Ranking minibinder variants against ribosomal protein uL6

A helical leucine, with other leucines nearby and charged side chains beyond them, marks this site on large ribosomal subunit protein uL6 from Pelotomaculum thermopropionicum.

Target sequence: MSRIGRQPITVPAGVEVEIDGSTVKVKGPKGQLVKEMHRDMIIKYEDGRLIVERPANDKLHKSLHGLTRTLLNNMVVGVTAGFQKNLELVGVGYRASKQGNKLVLAVGYSHPVEIEPEAGLEIEVPAPTKISIKGVDKEKVGALAAAIRAVRQPEPYKGKGIKYEGEKIRRKVGKAGGKGKK

Starting 94-residue minibinder: DEPSEEEVERRVEMIILIILEEGEEGGYEGLSEAEAESMRMLRENGASRRFRRMVRRTFRRAKRRIRERGIESGTSFAFVFFDSLMEVLAEEEQ

Predicted starting complex, target first:
Amino acid sequence: MSRIGRQPITVPAGVEVEIDGSTVKVKGPKGQLVKEMHRDMIIKYEDGRLIVERPANDKLHKSLHGLTRTLLNNMVVGVTAGFQKNLELVGVGYRASKQGNKLVLAVGYSHPVEIEPEAGLEIEVPAPTKISIKGVDKEKVGALAAAIRAVRQPEPYKGKGIKYEGEKIRRKVGKAGGKGKK
Amino acid sequence: DEPSEEEVERRVEMIILIILEEGEEGGYEGLSEAEAESMRMLRENGASRRFRRMVRRTFRRAKRRIRERGIESGTSFAFVFFDSLMEVLAEEEQ
């Protein structure tokens, strides 16, 4: 309940909402998003609030209702505040840099790895071991962050690799209860 | 042996939350991360092997659909998972 709210979403001033069936368009200071919500949900925009209604009362549609509210809220937040995902490089000699719009990773391979973000995403390298991904679409920001991390996932012994900021790396420990146990 | 209706609902809600944190943030790779986390959560919460197999089947179906269709026209990965879940549940009732 508290993690998946059921309250209407208050749409701040400066954000425009258009609804055409299951398709929702949200336009704000940082850009715009068009998303198609699940066909079983009814979406309304009234008195500056987005409202999700479910015509079916079964238990799985309760979960779909919460999911839909979360995705709509992410659209509103994305076009107003934006989303950001930060990554860290761990390991001697592991470095990130920016060449034009491309991210360039030196993470232990024989050649550097280059990643070009799709339109609507921005990659910053505030330090040689720090990467920041920004955009209005939370799913796309997350997907690019995950793709960058996948280039060199953290290894279990010393944690070397590319990790999410604040990520706790599961370390391989001595054999007392097997890998991943305490 | 059979989980209560409330327990099934709770487990599904927890899986949806995991997908929102892992899958939405990571796209296809995020769904693989969400699957691993969901399986760990289900084992720790005593879910039966039958229930865990059903959930794993759901993730496989959802990931296959994403890979084969290649659709990113504003459709969230979580909706693909939900539709896959409804199909698997209907199959288990037969």
């Amino acid at each position: 309940m508290s993690r998946i709210g059921r309250q209407p979403i208050t749409v701040p001033a400066g954000v425009e909402v258009e609804i055409d069936g299951s398709t929702v368009k949200v336009k704000g200071p940082k850009g715009q998003l068009v998303k198609e919500m699940h066909r079983d949900m009814i979406i309304k925009y009234e008195d500056g609030r987005l409202i999700v209604e479910r015509p079916a009362n079964d238990k799985l549609h309760k979960s779909l209702h919460g999911l839909t509210r979360t995705l709509l809220n992410n659209m509103v937040v994305g076009v107003t505040a934006g989303f950001q995902k930060n990554l860290e490089l761990v390991g001697v000699g592991y470095r990130a840099s920016k060449q034009g719009n491309k991210l360039v990773l030196a993470v232990g391979y024989s050649h550097p790895v280059e990643i070009e973000p799709e339109a609507g995403l921005e990659i910053e390298v505030p330090a040689p071991t720090k990467i920041s991904i920004k955009g209005v679409d939370k799913e796309k920001v997350g997907a690019l962050a995950a793709a960058i991390r996948a280039v060199r996932q953290p290894e279990p012994y010393k944690g070397k690799g590319i990790k999410y900021e604040g990520e706790k790396i599961r370390r391989k420990v001595g054999k007392a209860g097997g890998k991943g146990k305490k | 042996d059979e989980p209560s209706e409330e327990e099934v609902e709770r487990r599904v809600e927890m899986i949806i939350l995991i997908i929102l944190e892992e899958g939405e943030e990571g796209g296809y790779e995020g769904l693989s991360e969400a699957e691993a986390e969901s399986m760990r959560m289900l084992r720790e919460n005593g879910a039966s092997r039958r229930f865990r197999r059903m959930v794993r089947r759901t993730f496989r179906r959802a990931k296959r659909r994403i890979r084969e269709r290649g659709i990113e026209s504003g459709t969230s990965f979580a909706f693909v998972f939900f539709d896959s879940l409804m199909e698997v549940l209907a199959e288990e009732e037969q």

That leucine is target L67, and the binder meets it with helices 1 and 4. Every structure and binding verdict here is computed, not measured. Each design mutates the parent, meaning the best binder so far.

1. Problem: In helix 1, binder E9 touches target K59 and forms a salt bridge with target K62, while binder L17 touches target I4. Do E9D and L17D leave predicted binding better or worse than the parent's? Solution: Better, and both are kept. Binder D9 meets target L60, D17 has no steady partner, and binder L85 and E93 gain target L60 and K59 respectively. These gains may outweigh the losses.

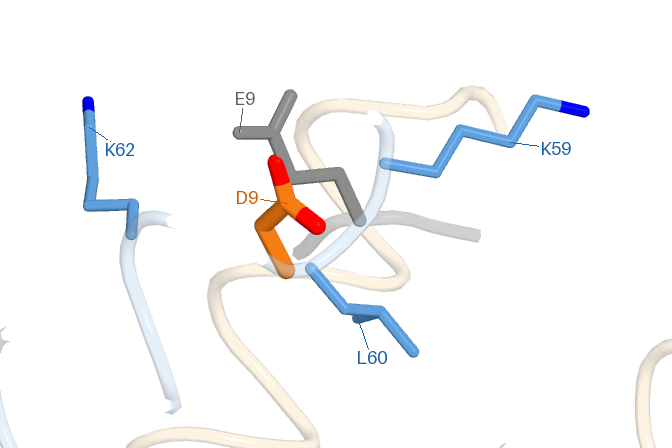
E9D beside target K59, L60 and K62, with the old side chain gray, the new orange and the target's residues blue. Dashes in these pictures mark polar contacts in a single prediction; a bond that most other predictions lack is treated as absent in the text.

2. Problem: Binder E13 rests against target S63, and G74 in helix 4 shares a backbone hydrogen bond with target E36. Are E13L and G74P predicted to harm or help the complex? Solution: Harm it greatly, so the parent stays. No reliable pose emerges to explain why, and neither mutation can be blamed alone.

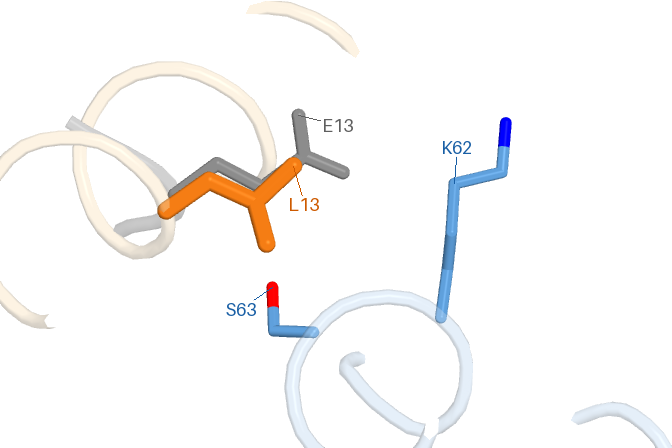
E13L laid onto the parent's pose, near target K62 and S63.

3. Problem: Binder E5 in helix 1 grazes target K59. Does E5D make a weaker predicted binder? Solution: Yes, and it is dropped. Binder D5 still grazes that lysine, while the G74 bond to target E36 and the L85 contact with target L60 disappear. The local contacts do not explain these distant losses.

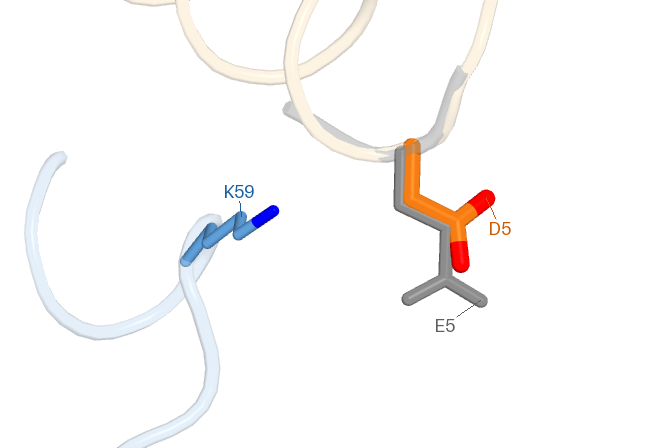
E5D near target K59, with the parent laid onto the new pose.

4. Problem: Binder D9 touches target L60, and V12 lies against target L60 and S63. Is modelled binding better or worse with D9E and V12F? Solution: Far worse, with no dependable pose, so the parent stays. A phenyl ring may crowd the space that valine fills, though this design does not isolate it.

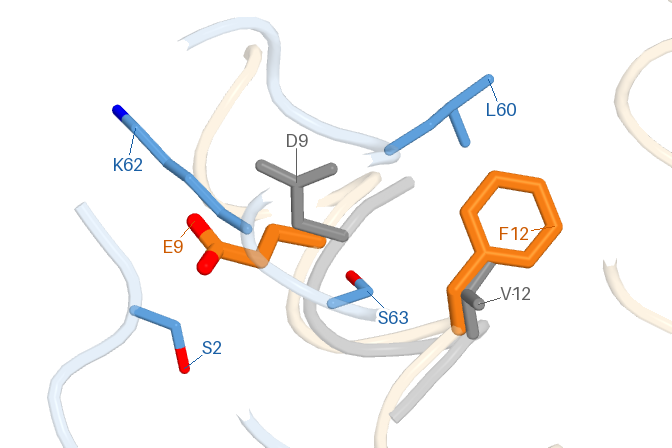
D9E and V12F with target L60, K62 and S63.

5. Problem: Binder D9 touches target L60, I16 touches target L67, and G74 bonds to the target E36 backbone. Are D9E, I16L and G74P expected to be harmful or helpful? Solution: Helpful, and all carry forward. The pose shifts: binder E9 hydrogen-bonds to the backbone of target L60, K62 and S63, L16 spans target S63 and L67, and P74 meets target E139. Binder S73 and T75 also hydrogen-bond to that glutamate. The new bonds plausibly outweigh losses such as binder E33's salt bridge with target R149, but no single mutation can take credit.

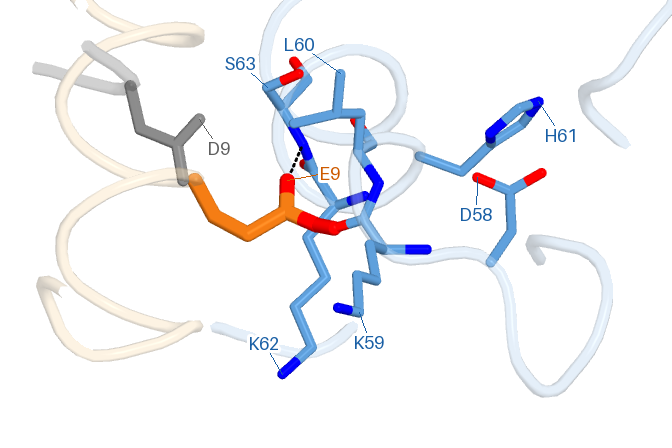
D9E beside the target stretch from D58 to S63.

6. Problem: Binder F79 in helix 4 nestles among target M37, H38, L64, L67 and L71. Does F79H weaken predicted binding? Solution: Yes, severely, and it is dropped. The binder finds no convincing placement, probably because the smaller, polar histidine suits this largely hydrophobic pocket poorly.

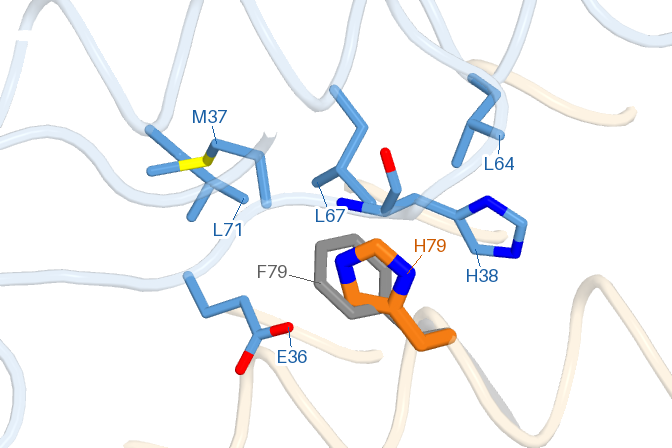
F79H laid onto the parent's pose, among target M37, H38, L64, L67 and L71.

7. Problem: Binder V12 touches target S63, and F79 fills the same pocket. Do V12N and F79H leave computed binding better or worse? Solution: Far worse, without a reliable pose, and neither is kept. F79H alone already does this, so we learn little about asparagine.

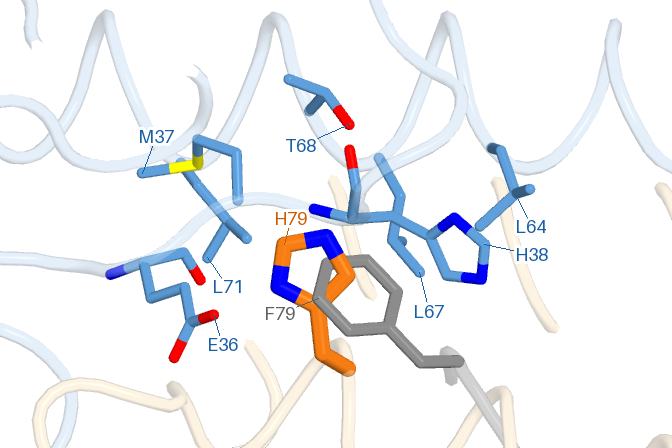
F79H with target M37, H38, L64, L67 and L71.

8. Problem: Binder E5 grazes target K59. In helix 4, F82 covers target L60, H61 and L64, while D83 hydrogen-bonds to target H38 and pairs with target R39. Are E5S, F82N and D83T predicted to harm or help? Solution: Harm greatly, and all are dropped. No trustworthy pose remains, perhaps because hydrophobic cover and a salt bridge go together.

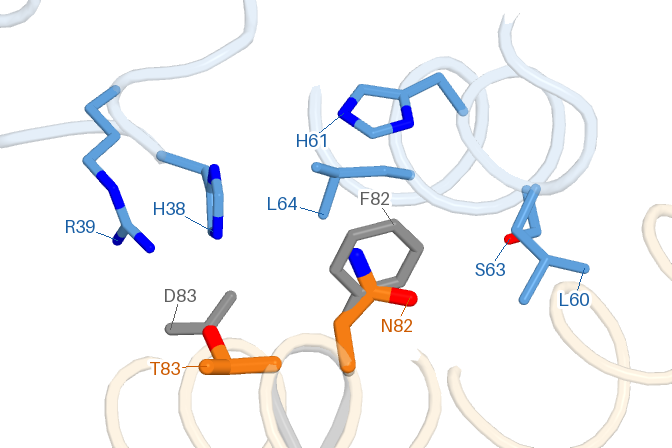
F82N and D83T laid onto the parent's pose, near target H38, R39, L60 and L64.

9. Problem: Binder V8 brushes target L60, V12 touches target S63, and D83 engages target H38 and R39. Do V8M, V12E and D83N make a weaker modelled binder? Solution: Yes, much weaker, with no credible pose, so the parent stays. Burying a charge at position 12 or removing one at 83 could each be costly.

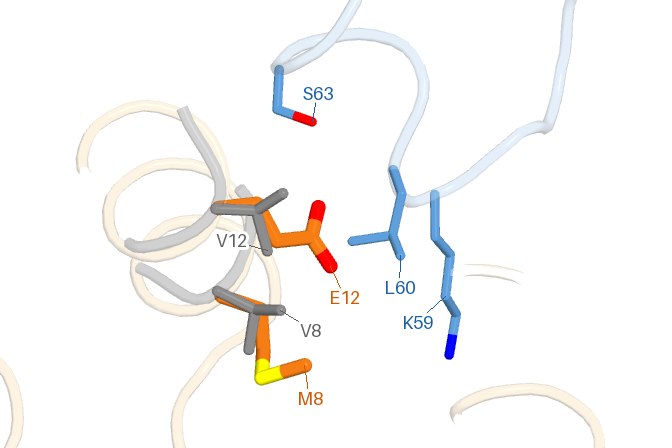
V12E and V8M laid onto the parent's pose, near target K59, L60 and S63.

10. Problem: Binder E9 bonds to the backbone of target L60, K62 and S63, and F82 covers target L60, H61 and L64. Is predicted binding better or worse with E9I and F82V? Solution: Worse, and both are dropped. Binder I9 touches target K59 and K62, but its side chain cannot hydrogen-bond, and the smaller V82 reaches only target L64. Either loss may matter.

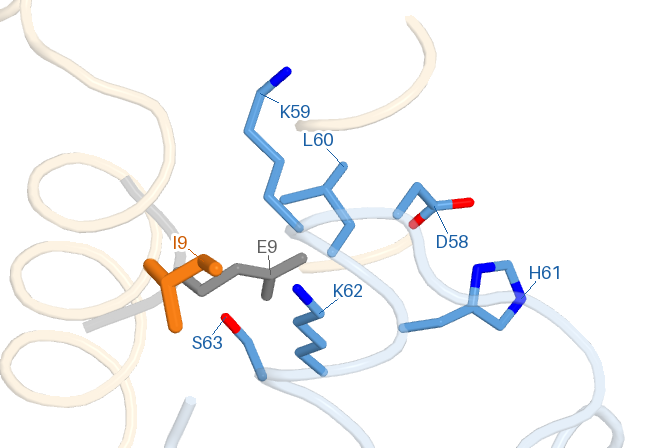
E9I beside target residues D58 to S63.

11. Problem: Binder A78 in helix 4 lightly contacts target L67. Is A78F harmful or helpful to the modelled complex? Solution: Very harmful, and it is dropped. No dependable pose forms, suggesting too little room for a ring.

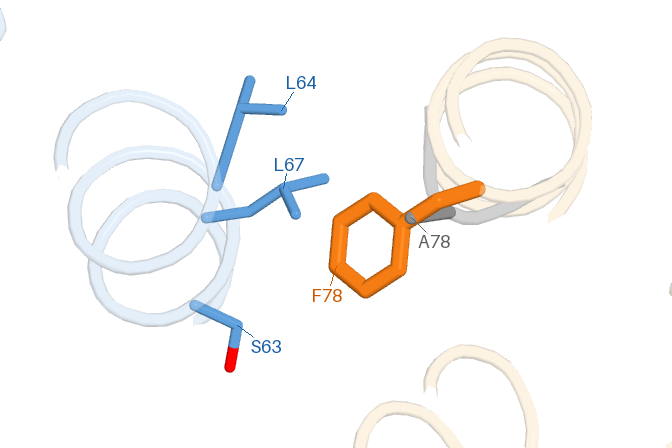
A78F with target S63, L64 and L67.

12. Problem: Binder E13 touches target S63, and loop residue S73 hydrogen-bonds to target E139. Do E13D and S73D weaken expected binding? Solution: Yes, greatly, leaving no reliable pose, and neither is kept. Binder D73 may repel target E139, although E13D could contribute.

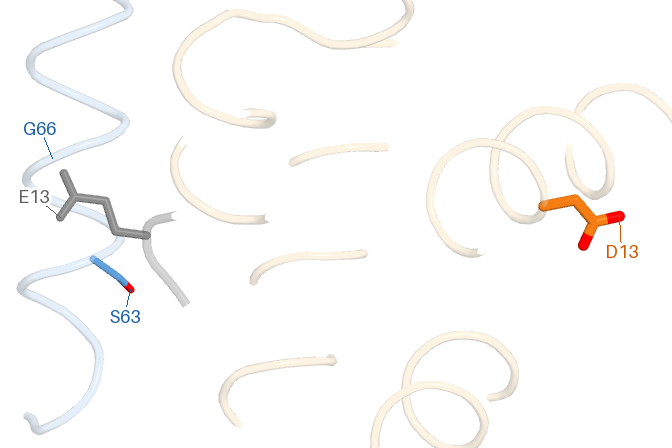
E13D laid onto the parent's pose, near target S63 and G66.

13. Problem: Binder L20 in helix 1 leans on target L71, and A78 brushes target L67. Do L20E and A78I leave predicted binding better or worse? Solution: Far worse, with no convincing placement, so the parent stays. Charge against a leucine and extra bulk at position 78 are both plausible causes.

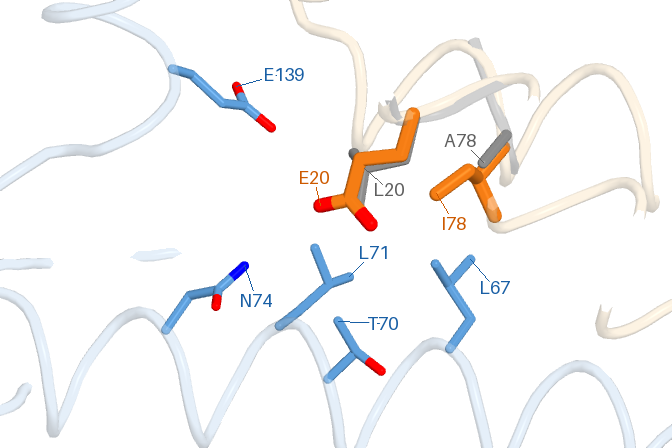
L20E and A78I laid onto the parent's pose, near target L67, T70 and L71.

14. Problem: Binder E13 rests against target S63. Is E13L alone predicted to be harmful or helpful? Solution: Helpful, and it is kept. Binder L13 retains that contact and reaches target L67, probably extending the hydrophobic patch. Design 2 also pairs L13 with P74, but alongside D9 and I16, so the surrounding residues seem to matter.

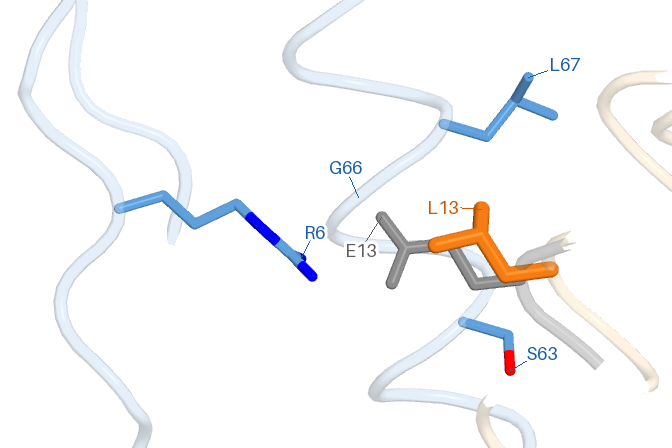
E13L with target S63, G66 and L67.

15. Problem: Binder R40 in helix 2 has no lasting contact with the target. Does R40T make a weaker predicted binder? Solution: Yes, and it is dropped. Threonine has no steady partner either, so the contacts offer no explanation.

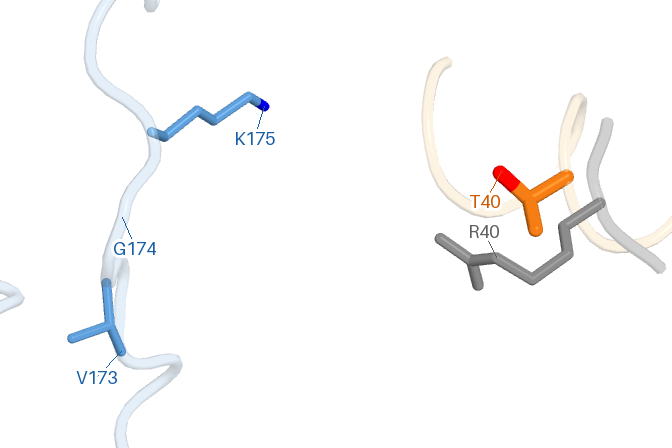
R40T with target V173, G174 and K175.

16. Problem: Binder E5 grazes target K59, and D17 only skims target L67. Is computed binding better or worse with E5D and D17L? Solution: Better, and both are kept. Binder D5 forms a salt bridge with target K59, and L17 settles against target T70. E5D alone ranks worse in design 3, so the gain may come from the leucine or from aspartate suiting the shifted pose.

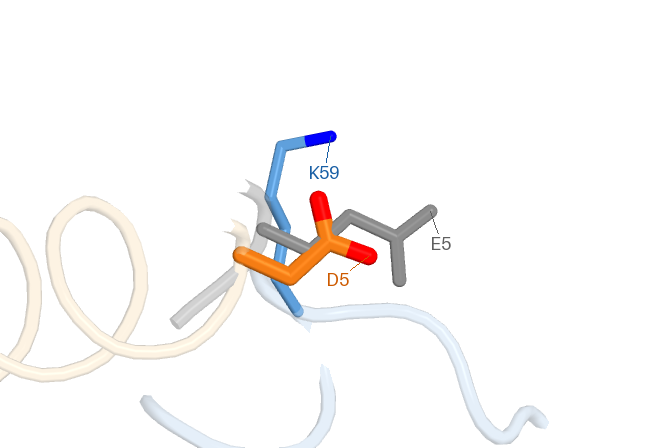
E5D beside target K59.

Design 16 is the best overall, with predicted binding far better than the start's and a confidently modelled interface. It carries E5D, E13L, I16L and G74P, while positions 9 and 17 return to their starting residues.

Final sequence: DEPSDEEVERRVLMILLIILEEGEEGGYEGLSEAEAESMRMLRENGASRRFRRMVRRTFRRAKRRIRERGIESPTSFAFVFFDSLMEVLAEEEQ

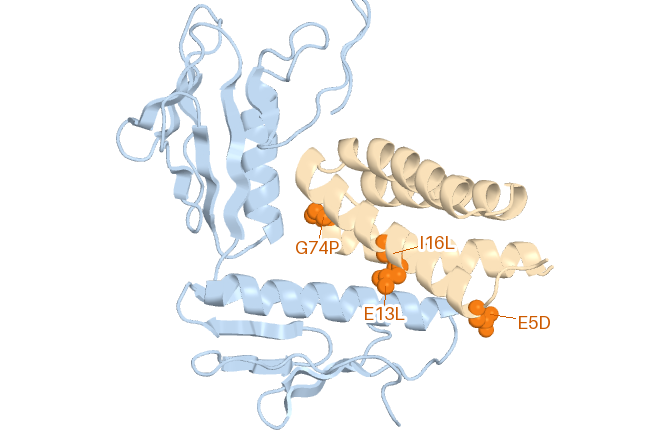
The whole final complex, with the target pale blue, the binder pale orange and side chains that differ from the start as orange spheres.

For this target, the predictions favor a hydrophobic center with a polar rim. On binder helix 4, they favor phenylalanine at 79 for the pocket around target L64, L67 and L71, another at 82 over target L60, and a small residue at 78. On helix 1, they favor valine at 12 and leucines at 13, 16, 17 and 20 along the target helix from S63 to L71. At the rim, the preferred design places acids at 5 and 83 opposite target K59 and R39, glutamate at 9 beside target K62 and S63, and serine and proline at 73 and 74 against target E139.

Single mutations support the choices at binder positions 13, 78 and 79, while the rest are inferred from combinations. The predictions disfavor histidine at 79, bulk at 78 and threonine at 40. Less certainly, they also disfavor bulk or charge at 12, acids at 20 or 73, a smaller side chain at 82 and loss of the charge at 83.